# Substitutions at the interface between a minibinder and a beta/gamma crystallin

The surface covered by the binder consisted of strands, loops and a short helical turn on a beta/gamma crystallin from Gammaproteobacteria. It presented nonpolar side chains interspersed with polar and charged ones. The binder was a 66-residue minibinder. Binding was never measured, and all structures and outcomes described here are computational predictions.

Target sequence: MMSNLMRSCVAASIVFVAGQANAACKISEHWDFQGQTGVVQDNDYVRFAVQGSPEDRHLPARKNRTFWDPSWRNMISAVELSPNCKAVFFMTPGLGQGHVLVKETTPRLPENINDKTQGMICECTN

Starting binder sequence: PPPRVPPRPGETPAEYILRIFRRIDEKYASKGFSPEQRAKNEAIRARFRAHVAAGKDPKDFDFDAV

Folding the sequences together gives this model.
């Protein structure tokens, strides 16, 4: 008589896909949060350029966790912010532009930001 | 986050940049940009092709140059 207890799962190594409990900034290609989306975590700096390119070299250096994604360059039309988050959008530096701060969920980014972003940082407070 | 459109295995920098350009152009079409905005983007692509044809490194191409 052999017990089937040998089929007991080894202690469950539950690999939770941690839910998105962290504060973040969610970007969208189209107004009203339509189109493809991206999630930029707190403390992430996404540079919308190929690493090492002139566009990348024109962006300011920061100590944030840094990523490169050229596919978002000039493509952001909306941003949804977790509570206590803000988005810093970098504009073309050669035009005397610095950055623009967005402190609220914005379904239609204003003309000075919409489709004109060169990079962004998501910053959230505790 | 990782790039939403990453380079493919074996893809050269020039091939990657051109694929990104096609994606961006398709999105501009879907966003209803004016003919003037589309012409500006086409001019950038023409400058990129000339840059590569001159044997210059694709990563050195300046998208924002006049």
């Amino acid at each position: 008589m052999m017990s089937n207890l040998m089929r007991s799962c080894v202690a469950a190594s539950i690999v939770f896909v941690a839910g998105q409990a962290n504060a973040a900034c969610k970007i969208s290609e189209h107004w009203d949060f339509q189109g493809q989306t991206g999630v930029v975590q707190d403390n992430d700096y996404v540079r919308f350029a190929v690493q090492g390119s002139p566009e990348d070299r024109h962006l300011p250096a920061r100590k944030n966790r840094t990523f490169w994604d050229p596919s978002w360059r000039n493509m952001i039309s909306a941003v949804e912010l977790s509570p206590n988050c803000k988005a810093v959008f970098f504009m073309t530096p050669g035009l005397g532009q610095g950055h623009v701060l967005v402190k609220e969920t914005t379904p239609r980014l204003p003309e000075n930001i919409n489709d004109k972003t060169q990079g962004m940082i998501c910053e959230c407070t505790n | 986050p990782p790039p939403r459109v990453p380079p493919r295995p074996g893809e050269t920098p020039a091939e990657y940049i051109l694929r990104i350009f096609r994606r961006i152009d398709e999105k501009y079409a879907s966003k209803g940009f004016s003919p003037e905005q589309r012409a500006k983007n086409e001019a950038i692509r023409a400058r990129f092709r000339a840059h590569v044809a001159a044997g210059k490194d694709p990563k050195d191409f300046d998208f924002d140059a006049v």

At the outset, the binder's N-terminal loop ran from the strands bearing target V40 and F67 to the turn at target S71. Its first helix lay against target P70, M75 and H30, and its C-terminal loop reached target V50, E55 and R73. Each variant was made from, and compared with, the best design up to that point, called the template. Target residues are labelled as such, and all others belong to the binder.

## The terminal loops and the first helix

Variant 1 combined P3→D, R23→L and K59→D and was predicted to weaken binding greatly. In the template, the loop residues P3 and K59 rested on target D69 and V50, respectively. R23, in the first helix, formed a salt bridge with target E29 and a hydrogen bond with target Q36. The variant could not be placed reliably on the target. An aspartate beside target D69 may have been repelled, but its effect was not separated from the loss of two positive charges.

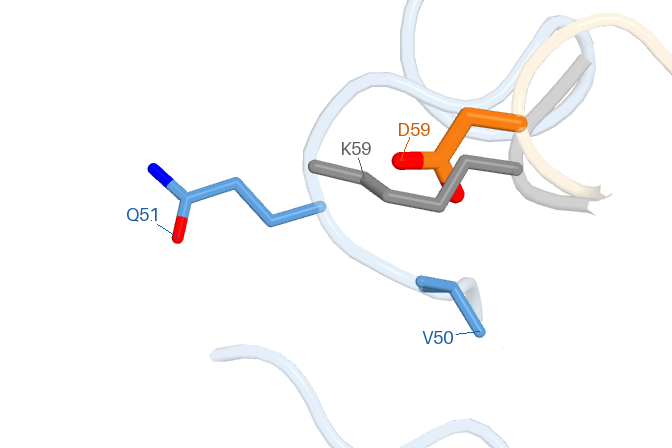
K59→D is laid onto the template's pose near target V50 and Q51, with the old side chain in gray, the new one in orange and target residues in blue. In every panel, a dashed line is a polar contact in that particular model; the discussion ignores those that don't recur across predictions.

Variant 2 carried V5→Y, T in place of isoleucine (I24→T) and F63→P, which together were predicted to improve binding greatly. In the N-terminal loop, Y5 kept valine's contact with target S71 and added a hydrogen bond to target Q36. In the first helix, the smaller T24 touched target S71 instead of target M75. In the C-terminal loop, F63 had lain against target E55 and made a backbone hydrogen bond to it, whereas P63 met target R73.

Elsewhere, Y16 reached target W68, F21 reached target V50 and Y28 bonded to the backbone of target R73, while R23 lost both polar links. Better nonpolar packing and a stiffer loop may have contributed, although no substitution could be credited alone. This variant became the template.

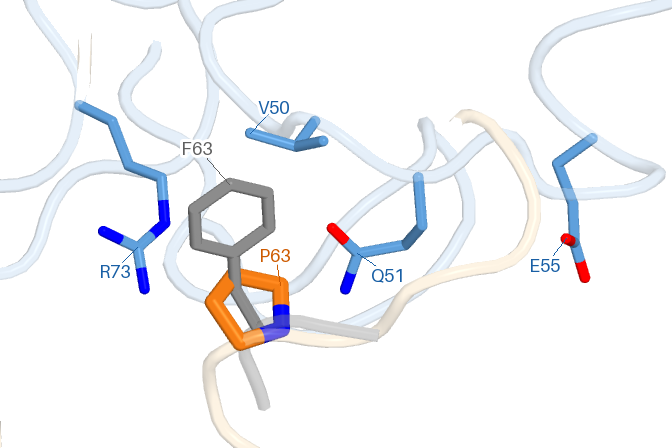
F63→P is shown with target V50, Q51, E55 and R73.

P3→V, Y28→E and D64→S, in variant 3, were predicted to be very harmful. P3 had touched target D69, and D64 had formed a salt bridge with target R73. Y28, in the first helix, had bonded to the backbone of target R73 and N74 while lying against target N74 and M75. No dependable complex emerged. Losing either the aromatic ring or the charge pair could have contributed, as could losing proline's rigidity.

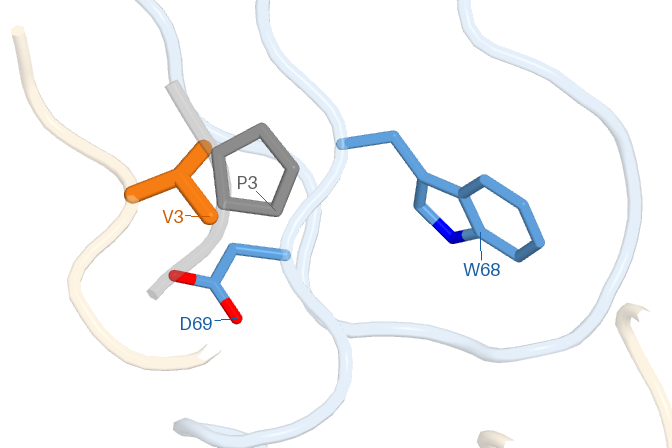
P3→V is shown beside target W68 and D69.

Variant 4, with K31→R and R45→K, was predicted to strengthen binding. In the first helix, R31 retained lysine's salt bridge with target D115, its contact with target H30 and its hydrogen bonds to target S77 and the backbone of target E29. It added a hydrogen bond to target H30, in keeping with arginine's larger set of donors. D64 gained a bond to target N74, while T24 and Y28 lost some contacts. Position 45, in the second helix, had no stable partner on the target before or after, making R31 the likelier, though unproven, contributor. Both substitutions were carried forward.

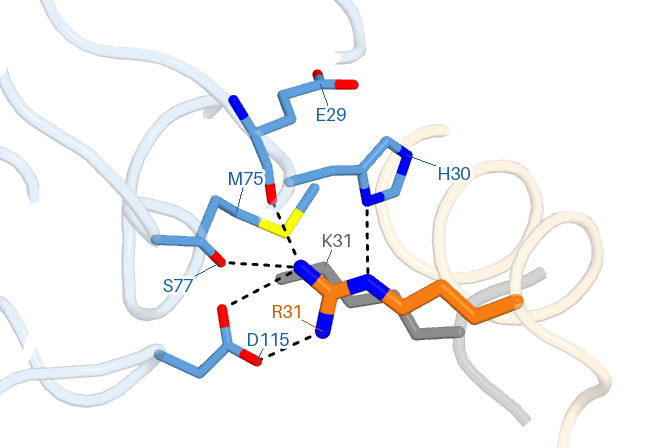
K31→R is shown among target E29, H30, M75, S77 and D115.

In variant 5, K59→F and P63→D were predicted to impair binding severely. F59 kept lysine's contact with target W68, touched target S53 and formed a backbone hydrogen bond with target G52. D63 exchanged proline's packing against target V50 and R73 for a salt bridge to the latter. Despite these new links, D62 lost its bond to target Q51, and P1 lost contact with target V40 and D44. Removing the proline may have altered how the binder sat, though the two substitutions were not separated.

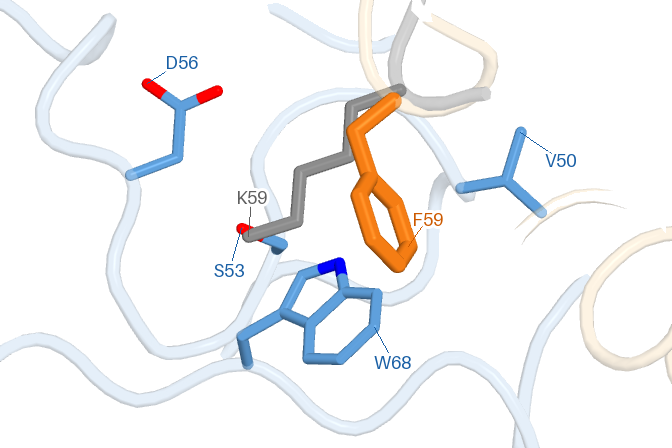
K59→F is shown with target V50, S53, D56 and W68.

Variant 6 introduced Y16→R, R31→K and P63→D and was predicted to weaken binding sharply. Y16, in the first helix, had lain against target W68 and P70, P63 against target V50 and R73, and R31 had bonded to target H30 and its neighbours. The variant's placement was too uncertain to assign new contacts. Exchanging two packing rings for charged groups was a plausible cause, and the return to lysine may have added to it.

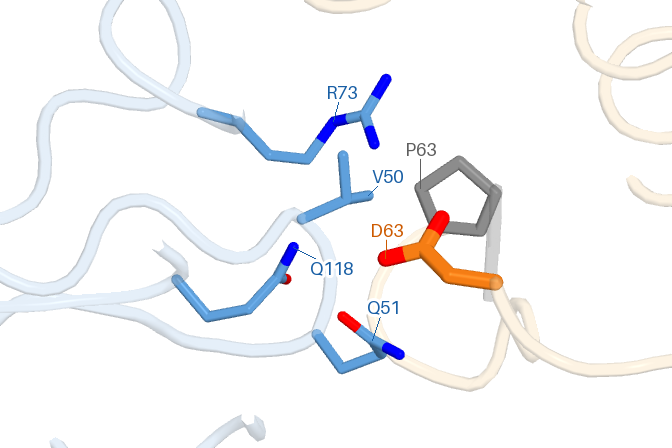
P63→D is laid onto the template's pose near target V50, Q51, R73 and Q118.

## The polar site around target E29 and S71

The single substitution R4→F, in variant 7, was predicted to be highly harmful. From the N-terminal loop, R4 had formed a salt bridge with target E29 and hydrogen bonds with target Q36, D69 and S71, while resting on target S71 and W72. Phenylalanine still lay against target Q36, S71 and W72 but made none of those polar links. Y5, Y16 and R31 also lost contacts. Bulk alone appeared insufficient at this site.

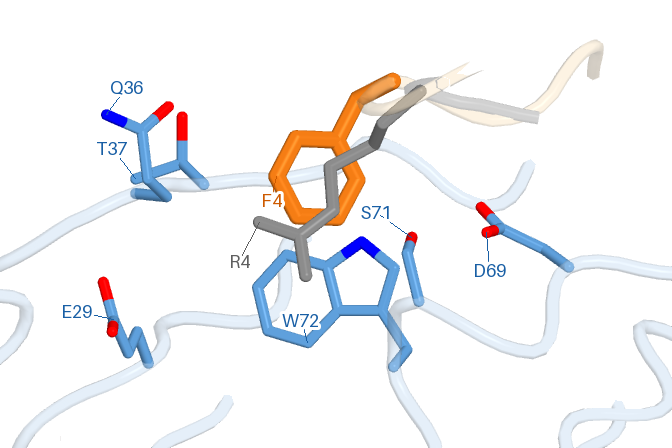
R4→F is shown with target E29, Q36, D69, S71 and W72.

Variant 8 paired R4→Q with R31→K and was predicted to impair binding. Q4 kept the backbone hydrogen bond to target D69 and bonded to target W72 and the backbone of target T37, but the salt bridge with target E29 was gone. K31 retained only its salt bridge with target D115. The loss was milder than with phenylalanine, suggesting that a neutral polar residue could partly replace R4, although the change at position 31 complicated the comparison.

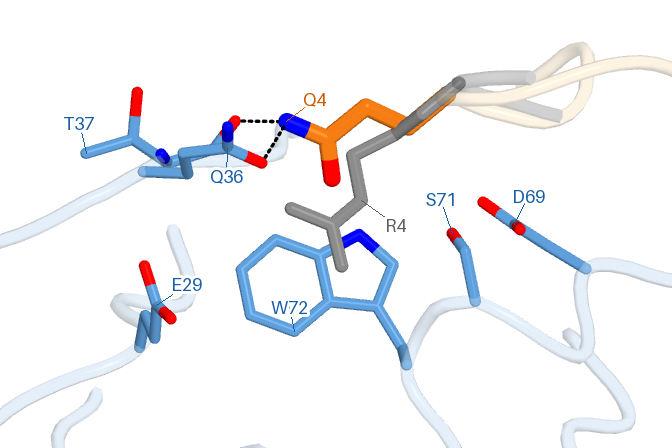
R4→Q is shown with target E29, T37, D69, S71 and W72.

## The second helix

Q37→R and N41→R, in variant 9, were predicted to be harmless, leaving binding about the same. Neither original residue had engaged the target consistently, and R37 did not either. R41 came near the like charge of target R73 without an evident net cost. These second-helix positions appeared peripheral, and the template was kept.

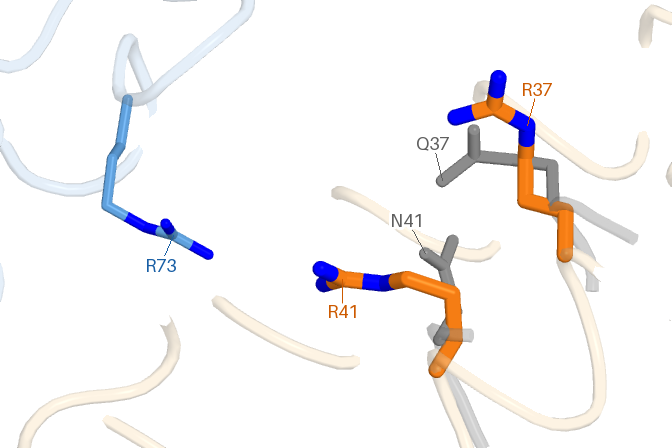
Q37→R and N41→R are shown with target R73.

## The target's strands and the loop at target V50

Variant 10 contained P1→Q and D64→N, a pair predicted to weaken binding greatly. P1 had sat on target V40, D44, V46 and F67, a largely nonpolar patch suited to its ring. D64 had paired with target R73 and bonded to target N74 and Q118. No reliable arrangement was found for the variant. Glutamine is more polar than proline and asparagine cannot form a salt bridge, so either end of the binder could have been responsible.

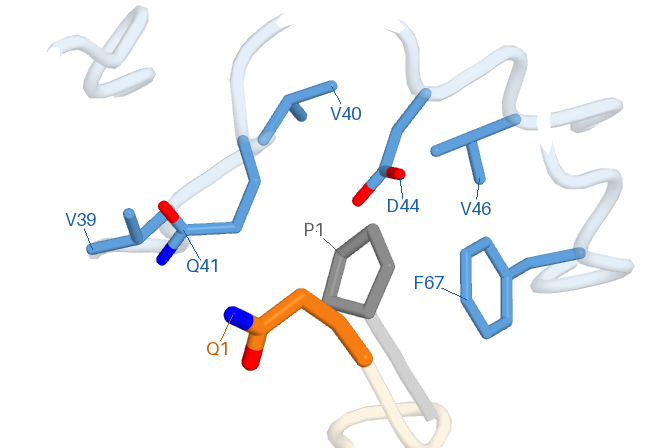
P1→Q is shown with target V39, V40, D44, V46 and F67.

F21→D alone, in variant 11, was predicted to impair binding severely. F21 had extended from the first helix onto target V50, and with aspartate there the binder had no well-defined position. A short, charged side chain was presumably unable to cover the valine and costly to shield from water.

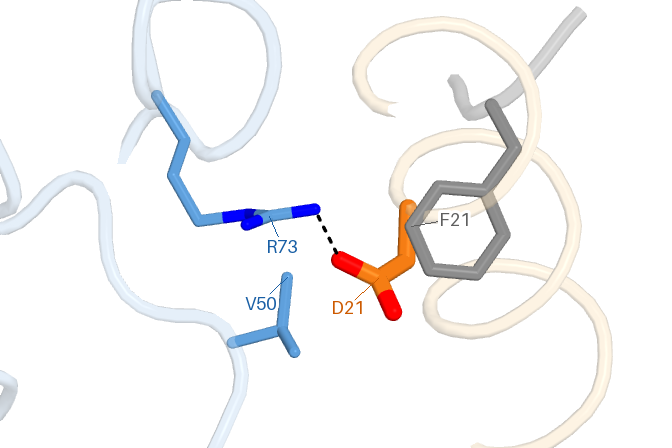
F21→D is shown near target V50 and R73.

In variant 12, P1→D and R23→Q were predicted to be very harmful. The complex could not be modelled with confidence. R23 had only grazed target Q36 in this template, whereas P1 had occupied the strand patch, where an aspartate would face nonpolar residues and the acidic target D44. This pointed to position 1 without isolating it.

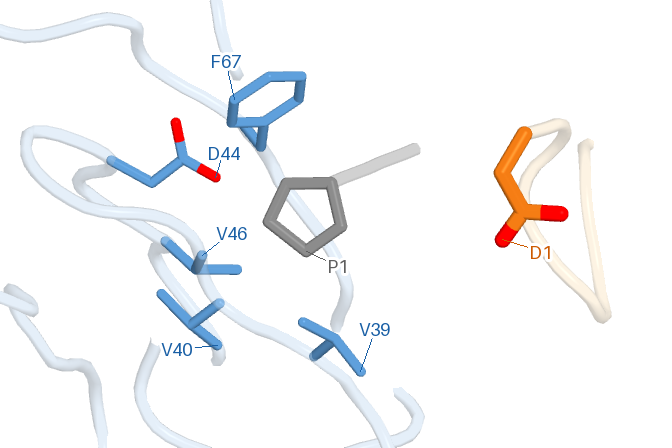
P1→D is laid onto the template's pose near target V39, V40, D44, V46 and F67.

## The middle of the first helix and the C-terminal loop

Variant 13 carried only R23→H and was predicted to be helpful. Arginine's marginal contact with target Q36 gave way to a histidine with no lasting target contact. Y5 also lost its bond to target Q36, and Y16 its contact with target P70. The contacts did not explain the gain. This variant became the template.

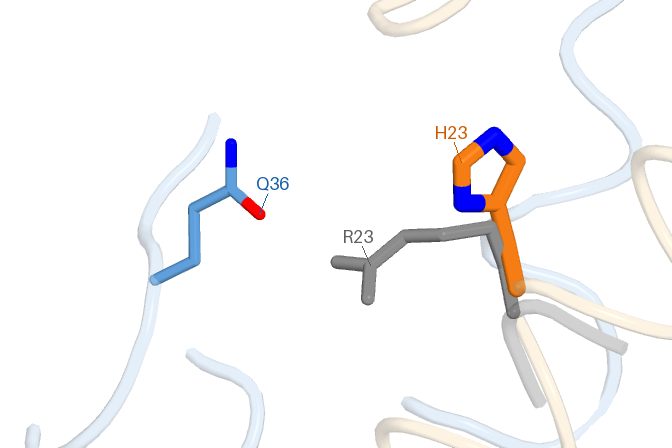
R23→H is shown beside target Q36.

With I20→N, variant 14 was predicted to weaken binding. Like isoleucine, N20 lay against target P70 and S71, and it added a hydrogen bond to the backbone of the latter. P2, Y16 and R31 gained contacts, while K27 lost a bond to target Q36. The new hydrogen bond may not have repaid the cost of burying a polar amide against the target's proline.

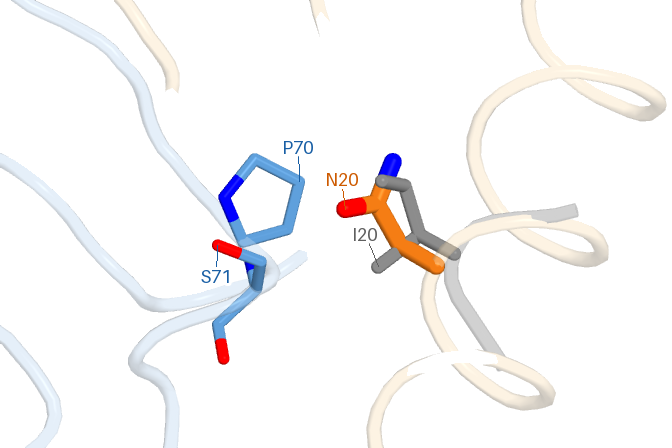
I20→N is shown with target P70 and S71.

Variant 15 combined T24→Y, K59→T and D64→K and was predicted to impair binding greatly. T24 had only brushed target M75, K59 had rested on target W68 with a backbone hydrogen bond to target G52, and D64 had engaged target R73, N74 and Q118. The variant lacked a trustworthy placement. Charge reversal opposite target R73 was one likely cause, but crowding by tyrosine or the shorter reach of threonine could not be excluded.

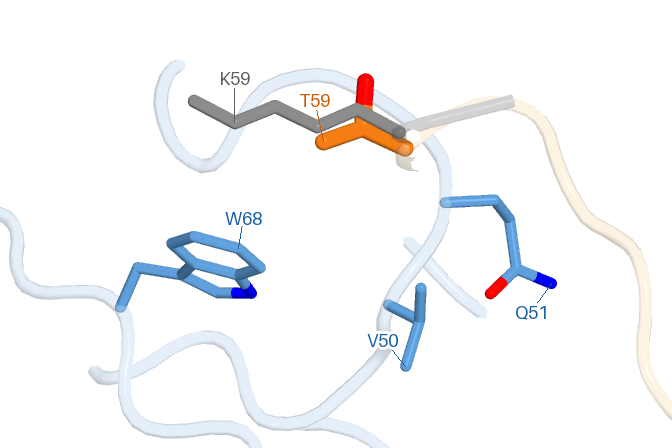
K59→T is laid onto the template's pose near target V50, Q51 and W68.

I17→S and F21→Y, in variant 16, were predicted to weaken binding sharply. Both original first-helix residues had pressed against target V50. S17 scarcely reached it, and Y21 only grazed target E55. The binder shifted, bringing Y16 onto target P70 and P63 onto target E55, while Y16 and K59 left target W68 and K59 lost its bond to target G52. Two new hydroxyl groups and a shorter residue 17 probably disrupted the nonpolar cover over the valine, though their shares were unresolved.

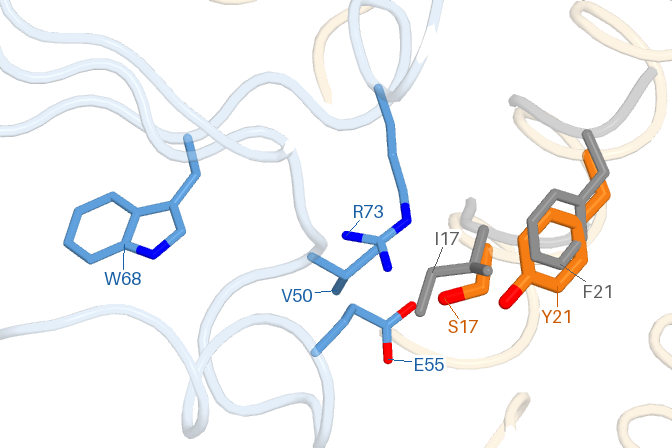
I17→S and F21→Y are shown with target V50, E55, W68 and R73.

## The interface as a whole

The best design was variant 13, which was predicted to bind far better than the starting sequence. It had accumulated V5→Y, R23→H, I24→T, K31→R, R45→K and F63→P.

Final binder sequence: PPPRYPPRPGETPAEYILRIFRHTDEKYASRGFSPEQRAKNEAIKARFRAHVAAGKDPKDFDPDAV

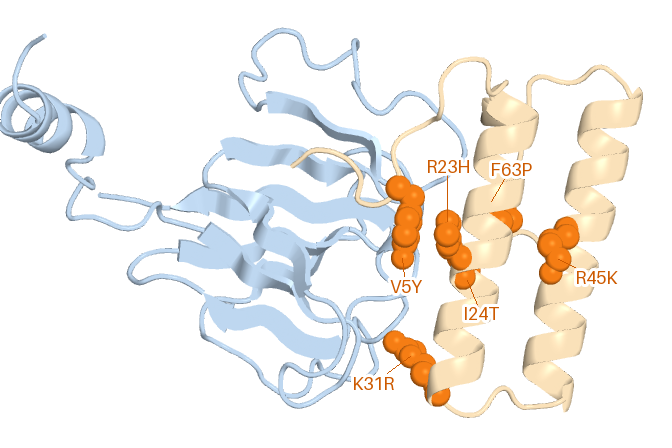
The final complex is shown with the target in pale blue, the binder in pale orange and the side chains that differ from the start as orange spheres.

The predictions favored a binder that combined nonpolar packing with specific charge pairs. Single substitutions gave the clearest support for arginine at position 4 beside target E29, a nonpolar residue such as isoleucine at position 20 against target P70, and a large hydrophobic residue at position 21 over target V50. Combined substitutions suggested, less directly, proline at position 1 on the strand patch, an aromatic residue at 16 against target W68 and a hydrophobic one at 17. They also pointed to arginine at 31 near target H30 and D115, and to proline at 63 followed by an acidic residue at 64 facing target R73. Histidine was preferred to arginine at 23 for reasons that remained unclear, and positions 37 and 41 tolerated arginine.

The changes to avoid, according to the predictions, were placing polar or charged groups at the nonpolar contacts, especially those with target V50 and the strand patch, and removing the charges paired with target E29 and R73. An added hydrogen bond or salt bridge did not by itself ensure stronger predicted binding.